# Nanobody edits at the surface of a Prosthecobacter acyl carrier protein

Target, acyl carrier protein from Prosthecobacter: MSDTLNSVVAIIREAVPGAEINPEADGDRSFKELGIDSLDKMSLLLGIQEKWNLEFTEQEIAELNSINDICRKVG

Starting nanobody (VHH): EVKLVESGGGLVQPGGSLRLSCAASGSILLFQAIGWYRQTPGKQRDLVADISHLGRLTYGDSVKGRFTISRDNTKNTVYLQMNSLKPEDTAVYYCYGRGLLPEEYWGQGTQVTVSS

The site centres on the target's helical stretch from Leu39 to Lys51 and extends to Ile61. At the start, the binder's CDR1 lies against target Met42, Ser43, Leu46 and Gln49, CDR2 reaches from Ser43 to Glu50, and CDR3 covers Met42, Leu46, Glu58 and Ile61.

All structures and binding outcomes here are computed predictions, and none comes from an experiment. Residues are numbered sequentially along each chain, without an antibody numbering scheme. Each round edits the parent sequence, meaning the best design up to that point.

## Round 1: I28L and H53Y

With I28L and H53Y in place, predicted binding rises sharply, and both edits enter the parent sequence. In CDR2, Tyr53 keeps the histidine's hydrogen bonds and packing, and adds a hydrogen bond to target Ser43 and packing on Gly47. Nearby, the backbone of binder Leu29 gains a hydrogen bond to Ser43, while binder Leu30 leaves that serine and binder Leu54 shifts from target Gly47 to Lys51. CDR1 position 28 makes no steady contact before or after. The tyrosine's longer ring is the likelier cause, although the edits are not separated.

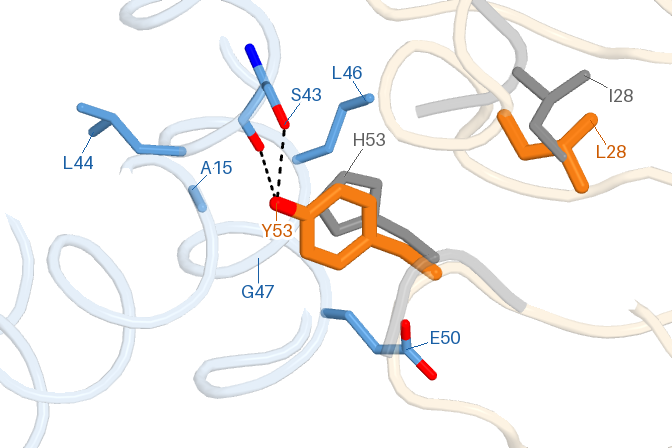
H53Y and I28L near target Ser43, Leu46, Gly47 and Glu50, with old side chains gray, new ones orange and target residues blue. Dashes in these pictures mark polar contacts in a single prediction; the text counts only contacts that most of the models share.

## Round 2: L29P and S52K

Given L29P and S52K, the variant is expected to fall far short of the parent sequence in binding. No reliable binding geometry emerges. In the parent, the binder's Leu29 backbone hydrogen bonds to target Ser43, and binder Ser52 to target Glu50. Proline lacks an amide hydrogen and constrains the loop, while lysine may be too long for the serine's place despite its complementary charge. Either could be responsible.

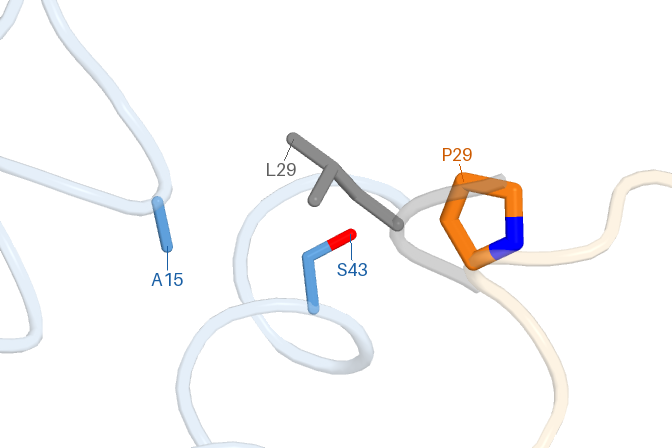
L29P beside target Ala15 and Ser43.

## Round 3: L30N and G99L

The binder bearing L30N and G99L is predicted to bind far more weakly than the parent sequence, and cannot be placed with confidence. Binder Leu30 normally rests on target Leu39, and CDR3 Gly99 only grazes target Leu46. The pair makes a hydrophobic contact polar and adds bulk where there was no side chain, so the cause remains ambiguous.

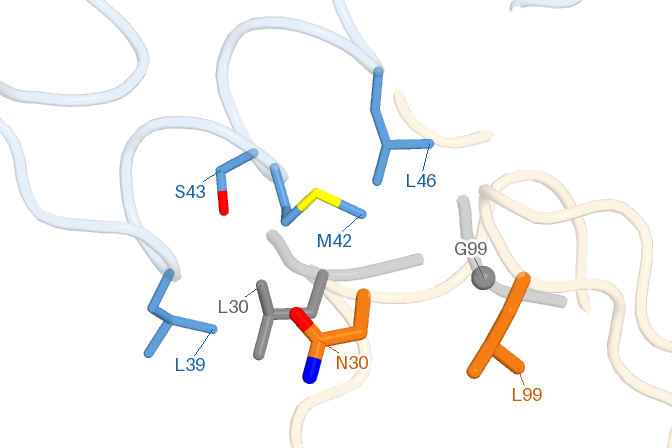
L30N and G99L with target Leu39, Met42, Ser43 and Leu46.

## Round 4: Y53S

For Y53S, computed affinity worsens greatly, and the model finds no dependable complex. Serine retains a hydroxyl but lacks the ring that lies across target Ser43, Leu46 and Gly47. This single edit suggests that binder position 53 needs the tyrosine's reach and packing surface.

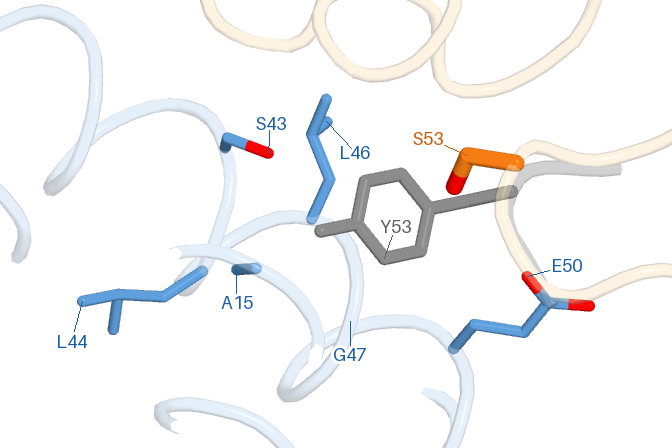
Y53S laid onto the parent's pose, near target Ser43, Leu46, Gly47 and Glu50.

## Round 5: L30E

With L30E in place, predicted binding falls. The binder's leucine packs against target Leu39, whereas the glutamate merely brushes Leu46. A carboxylate probably suits this hydrophobic patch poorly, since it is costly to strip of water and finds no charged partner.

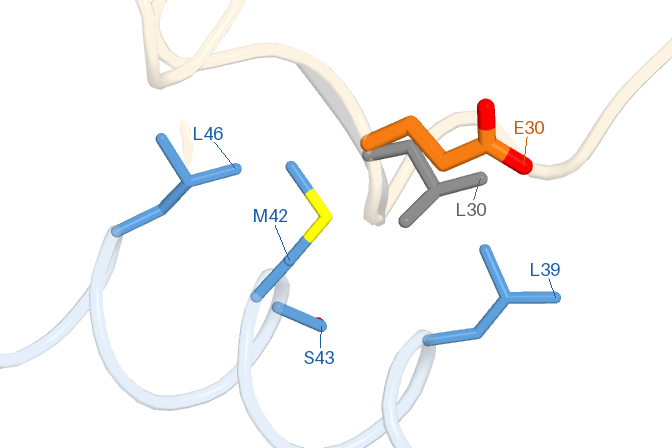
L30E near target Leu39, Met42, Ser43 and Leu46.

## Round 6: G99T

Given G99T, the variant is expected to bind much less well than the parent sequence, and its placement is uncertain. The slight contact between binder Gly99 and target Leu46 does not explain so large a loss. As leucine here also accompanies a large drop, CDR3 may need glycine's small size or backbone freedom.

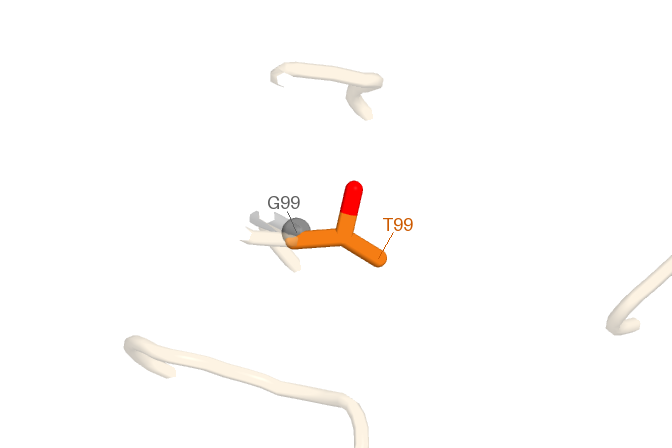
G99T laid onto the parent's pose, with no target residue close enough to be drawn.

## Round 7: L29V and L100F

The binder bearing L29V and L100F greatly underperforms the parent sequence in predicted binding, with no credible docked arrangement. Binder Leu100 sits among target Met42, Leu45, Leu46 and Ile61, where a rigid phenyl ring may not fit. The β-branched valine could equally disturb the CDR1 backbone that hydrogen bonds to target Ser43.

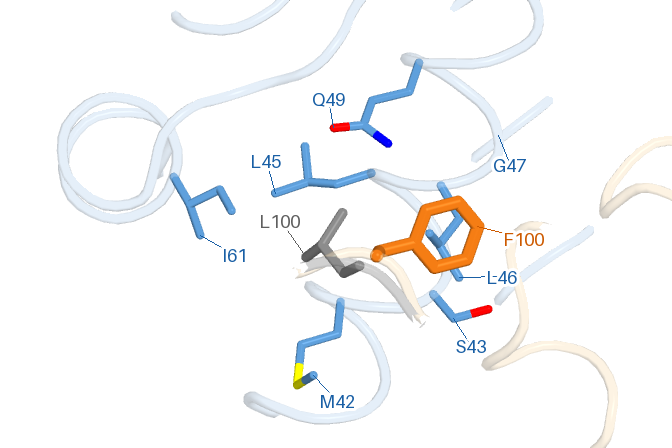
L100F laid onto the parent's pose, among target Met42, Leu45, Leu46 and Ile61.

## Round 8: L29Y and L54R

For L29Y with L54R, computed affinity drops steeply. Binder Tyr29 hydrogen bonds to target Glu14 and packs on Glu14 and Ala15, but the backbone bond to Ser43 disappears. Binder Arg54 still lies against target Glu50 and Lys51, without forming a salt bridge. Binder residues 52, 53 and 54 all lose their hydrogen bonds to Glu50, and Tyr53 also loses one to Ser43. The new peripheral contacts apparently cannot offset this central loss.

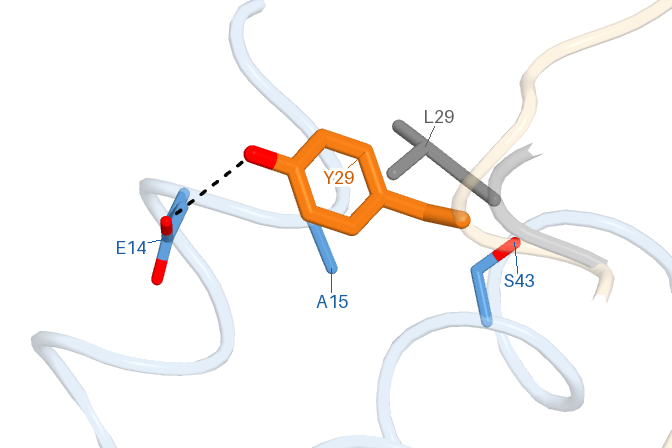
L29Y with target Glu14, Ala15 and Ser43.

## Round 9: L29N and Y53L

With L29N and Y53L in place, predicted binding falls sharply. Binder Asn29 preserves the backbone bond to target Ser43 and adds a hydrogen bond to the backbone of Ala15. Binder Leu53 retains packing on target Leu46 and its backbone bond to Glu50, but loses Ser43 and Gly47 altogether. The contacts point to the missing tyrosine, though the asparagine may contribute.

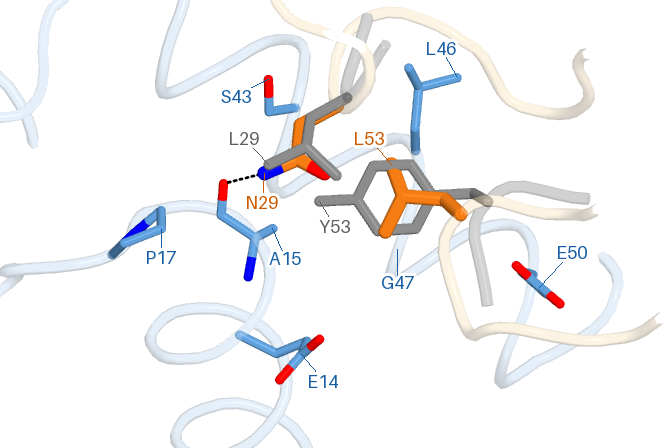
Y53L and L29N near target Ala15, Ser43, Leu46, Gly47 and Glu50.

## Round 10: P102N and E103R

Given P102N and E103R, the variant is expected to surpass the parent sequence in binding, and both edits are carried forward. In CDR3, Pro102 has no steady contact, whereas Asn102 hydrogen bonds to Glu55 in a target loop. Binder Leu101 adds packing on target Thr57, while binder Leu54 loses target Lys51. Position 103 makes no lasting contact in either form, although its charge reversal may suit the acidic target. The benefit cannot be assigned to one edit.

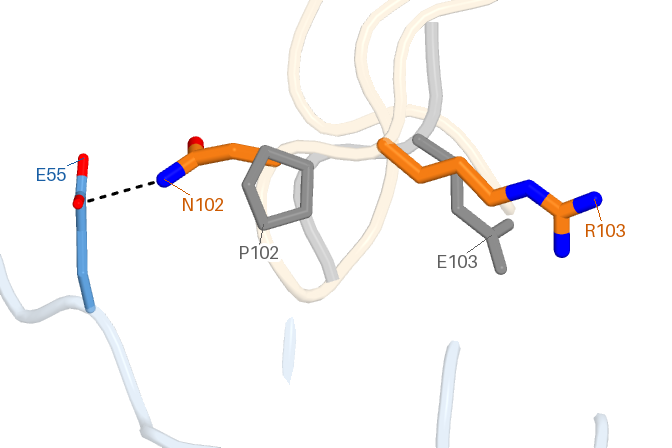
P102N and E103R with target Glu55.

## Round 11: L101F

The binder bearing L101F is predicted to bind about as well as the parent sequence, which is retained. Binder Leu101 packs on target Thr57, Glu58 and Ile61, while the phenylalanine lies on Met42 instead. Binder Gln32 loses its hydrogen bond to target Gln49, and binder Leu54 regains target Lys51. One packing arrangement seems to substitute for the other.

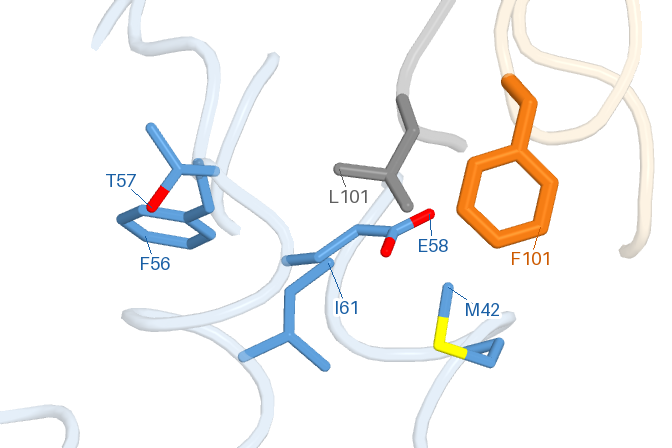
L101F near target Met42, Thr57, Glu58 and Ile61.

## Round 12: L54F

For L54F, computed affinity improves, and the edit joins the parent sequence. Binder Phe54 keeps the leucine's backbone bond and packing at target Glu50, and extends over Ile11, Gly47 and Lys51. Binder Leu30 also recovers contact with target Ser43. Because Gly47 has no side chain, it plausibly leaves a shallow hollow that a flat ring fills better than leucine.

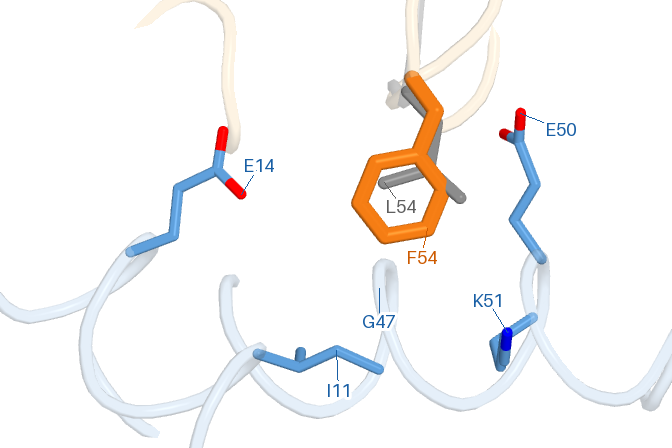
L54F with target Ile11, Gly47, Glu50 and Lys51.

## Round 13: L29Y and Y53T

With L29Y and Y53T in place, predicted binding falls steeply. Binder Tyr29 again trades the backbone bond to target Ser43 for contacts with Glu14 and Ala15. Of the contacts at binder position 53, threonine keeps only the backbone bond to target Glu50. Binder Leu30 and Phe54 also lose target Ser43 and Lys51, respectively. Both edits withdraw contacts from Ser43, which may explain their combined effect.

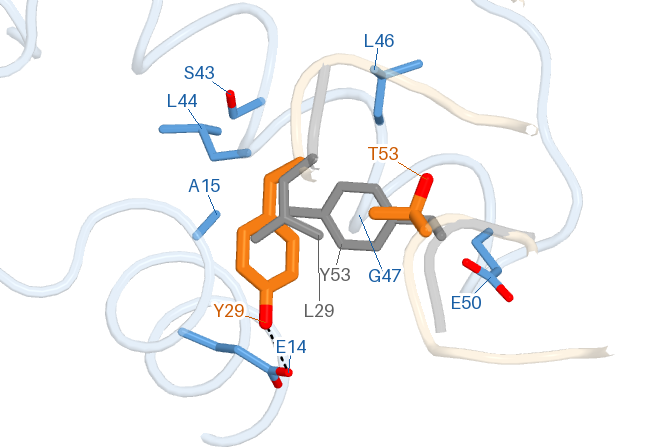
Y53T and L29Y near target Glu14, Ala15, Ser43, Leu46 and Glu50.

## Round 14: Y53K and L100F

Given Y53K and L100F, the variant is expected to bind far less well than the parent sequence, and no trustworthy complex is obtained. Flexible, charged lysine replaces the binder's ring over target Ser43, Leu46 and Gly47, while phenylalanine may crowd target Met42, Leu46 and Ile61. L100F appears only alongside other edits, so its own cost is unresolved.

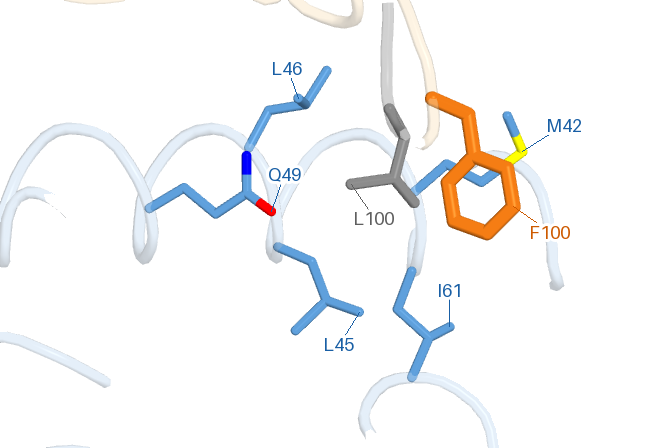
L100F laid onto the parent's pose, beside target Met42, Leu46 and Ile61.

## Round 15: L100G

The binder bearing L100G falls far below the parent sequence in predicted binding. Binder Leu100 packs on target Met42, Leu46 and Ile61, whereas glycine scarcely reaches Met42 and Leu46 and loses Ile61. Added packing of binder Tyr53 on target Glu50 does not compensate. Filling this hydrophobic patch appears to be a major part of the interface.

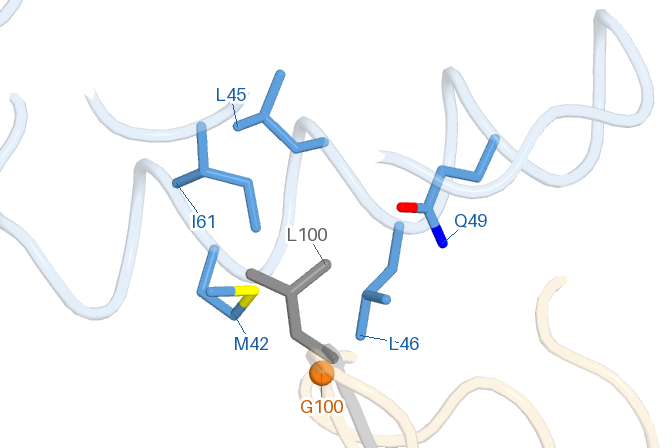
L100G with target Met42, Leu46 and Ile61.

## Round 16: Y53H and N102R

For Y53H with N102R, computed affinity worsens greatly. Binder His53 keeps the tyrosine's contacts except the hydrogen bond to the side chain of target Ser43. Binder Arg102 replaces a hydrogen bond to target Glu55 with a salt bridge and packing, and binder Gln32 gains a bond to the backbone of target Leu46. These contacts hardly account for the size of the drop. It agrees with a preference for Tyr53, but arginine may share the responsibility.

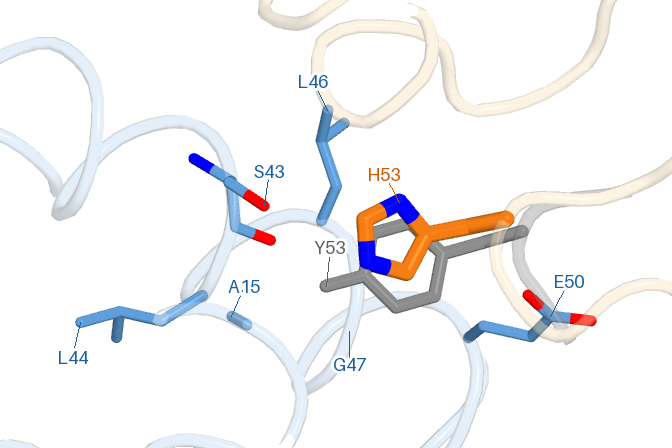
Y53H near target Ser43, Leu46, Gly47 and Glu50.

## Round 17: L29I and L30N

With L29I and L30N in place, predicted binding falls. Binder Ile29 packs on target Ser43 but loses the backbone hydrogen bond to it. Binder Asn30 hydrogen bonds to Ser43, giving up the leucine's packing there and on Leu39. Binder Gln32 gains bonds to target Glu50 and the Leu46 backbone. As with L30E, lost hydrophobic contact is a plausible cause, though the isoleucine may also matter.

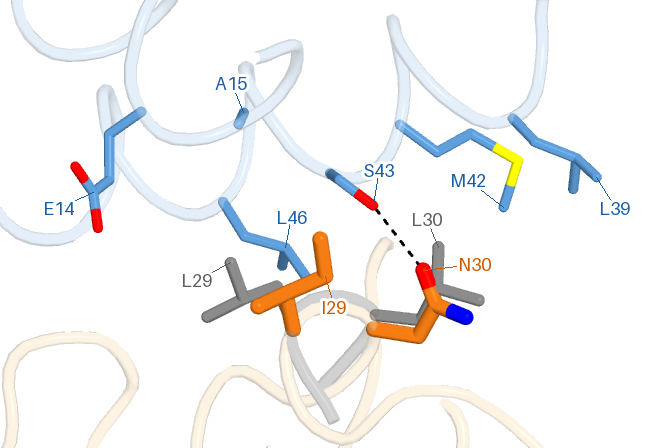
L29I and L30N near target Ala15, Leu39, Ser43 and Leu46.

## The final design and what the target favors

The best design is the round 12 variant, carrying I28L, H53Y, L54F, P102N and E103R. It is predicted to bind far better than the starting nanobody, with a confidently modelled interface.

Final sequence: EVKLVESGGGLVQPGGSLRLSCAASGSLLLFQAIGWYRQTPGKQRDLVADISYFGRLTYGDSVKGRFTISRDNTKNTVYLQMNSLKPEDTAVYYCYGRGLLNREYWGQGTQVTVSS

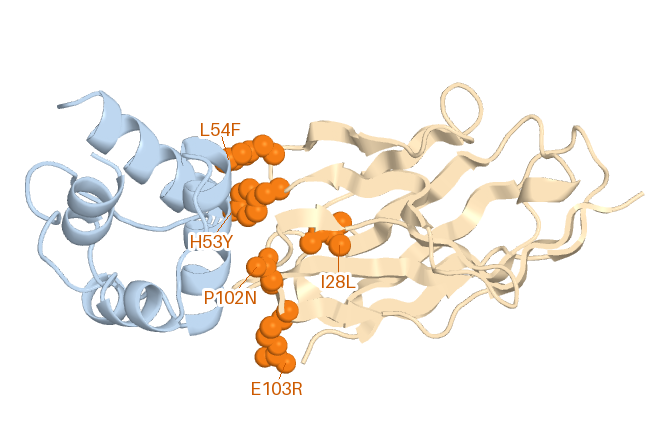
The final complex, with the target pale blue, the binder pale orange and side chains that differ from the start as orange spheres.

The predictions favor aromatic side chains in CDR2: Tyr53 to hydrogen bond with target Ser43 and cover Leu46 and Gly47, and Phe54 to span target Ile11, Gly47, Glu50 and Lys51. Binder Ser52 and the backbone of both aromatic residues hold target Glu50. Leucine suits binder position 100, against target Met42, Leu46 and Ile61, and position 30, against target Leu39. Binder position 101 accepts leucine or phenylalanine, and Asn102 with Arg103 is favored as a pair near target Glu55.

The predictions disfavor shrinking the binder's Tyr53 or Leu100, placing a polar side chain at position 30, and enlarging Gly99. Every variant that replaces binder Leu29 also fares worse, though always with a second edit. New hydrogen bonds or salt bridges at the rim do not rescue designs that give up contacts along the target's central helix.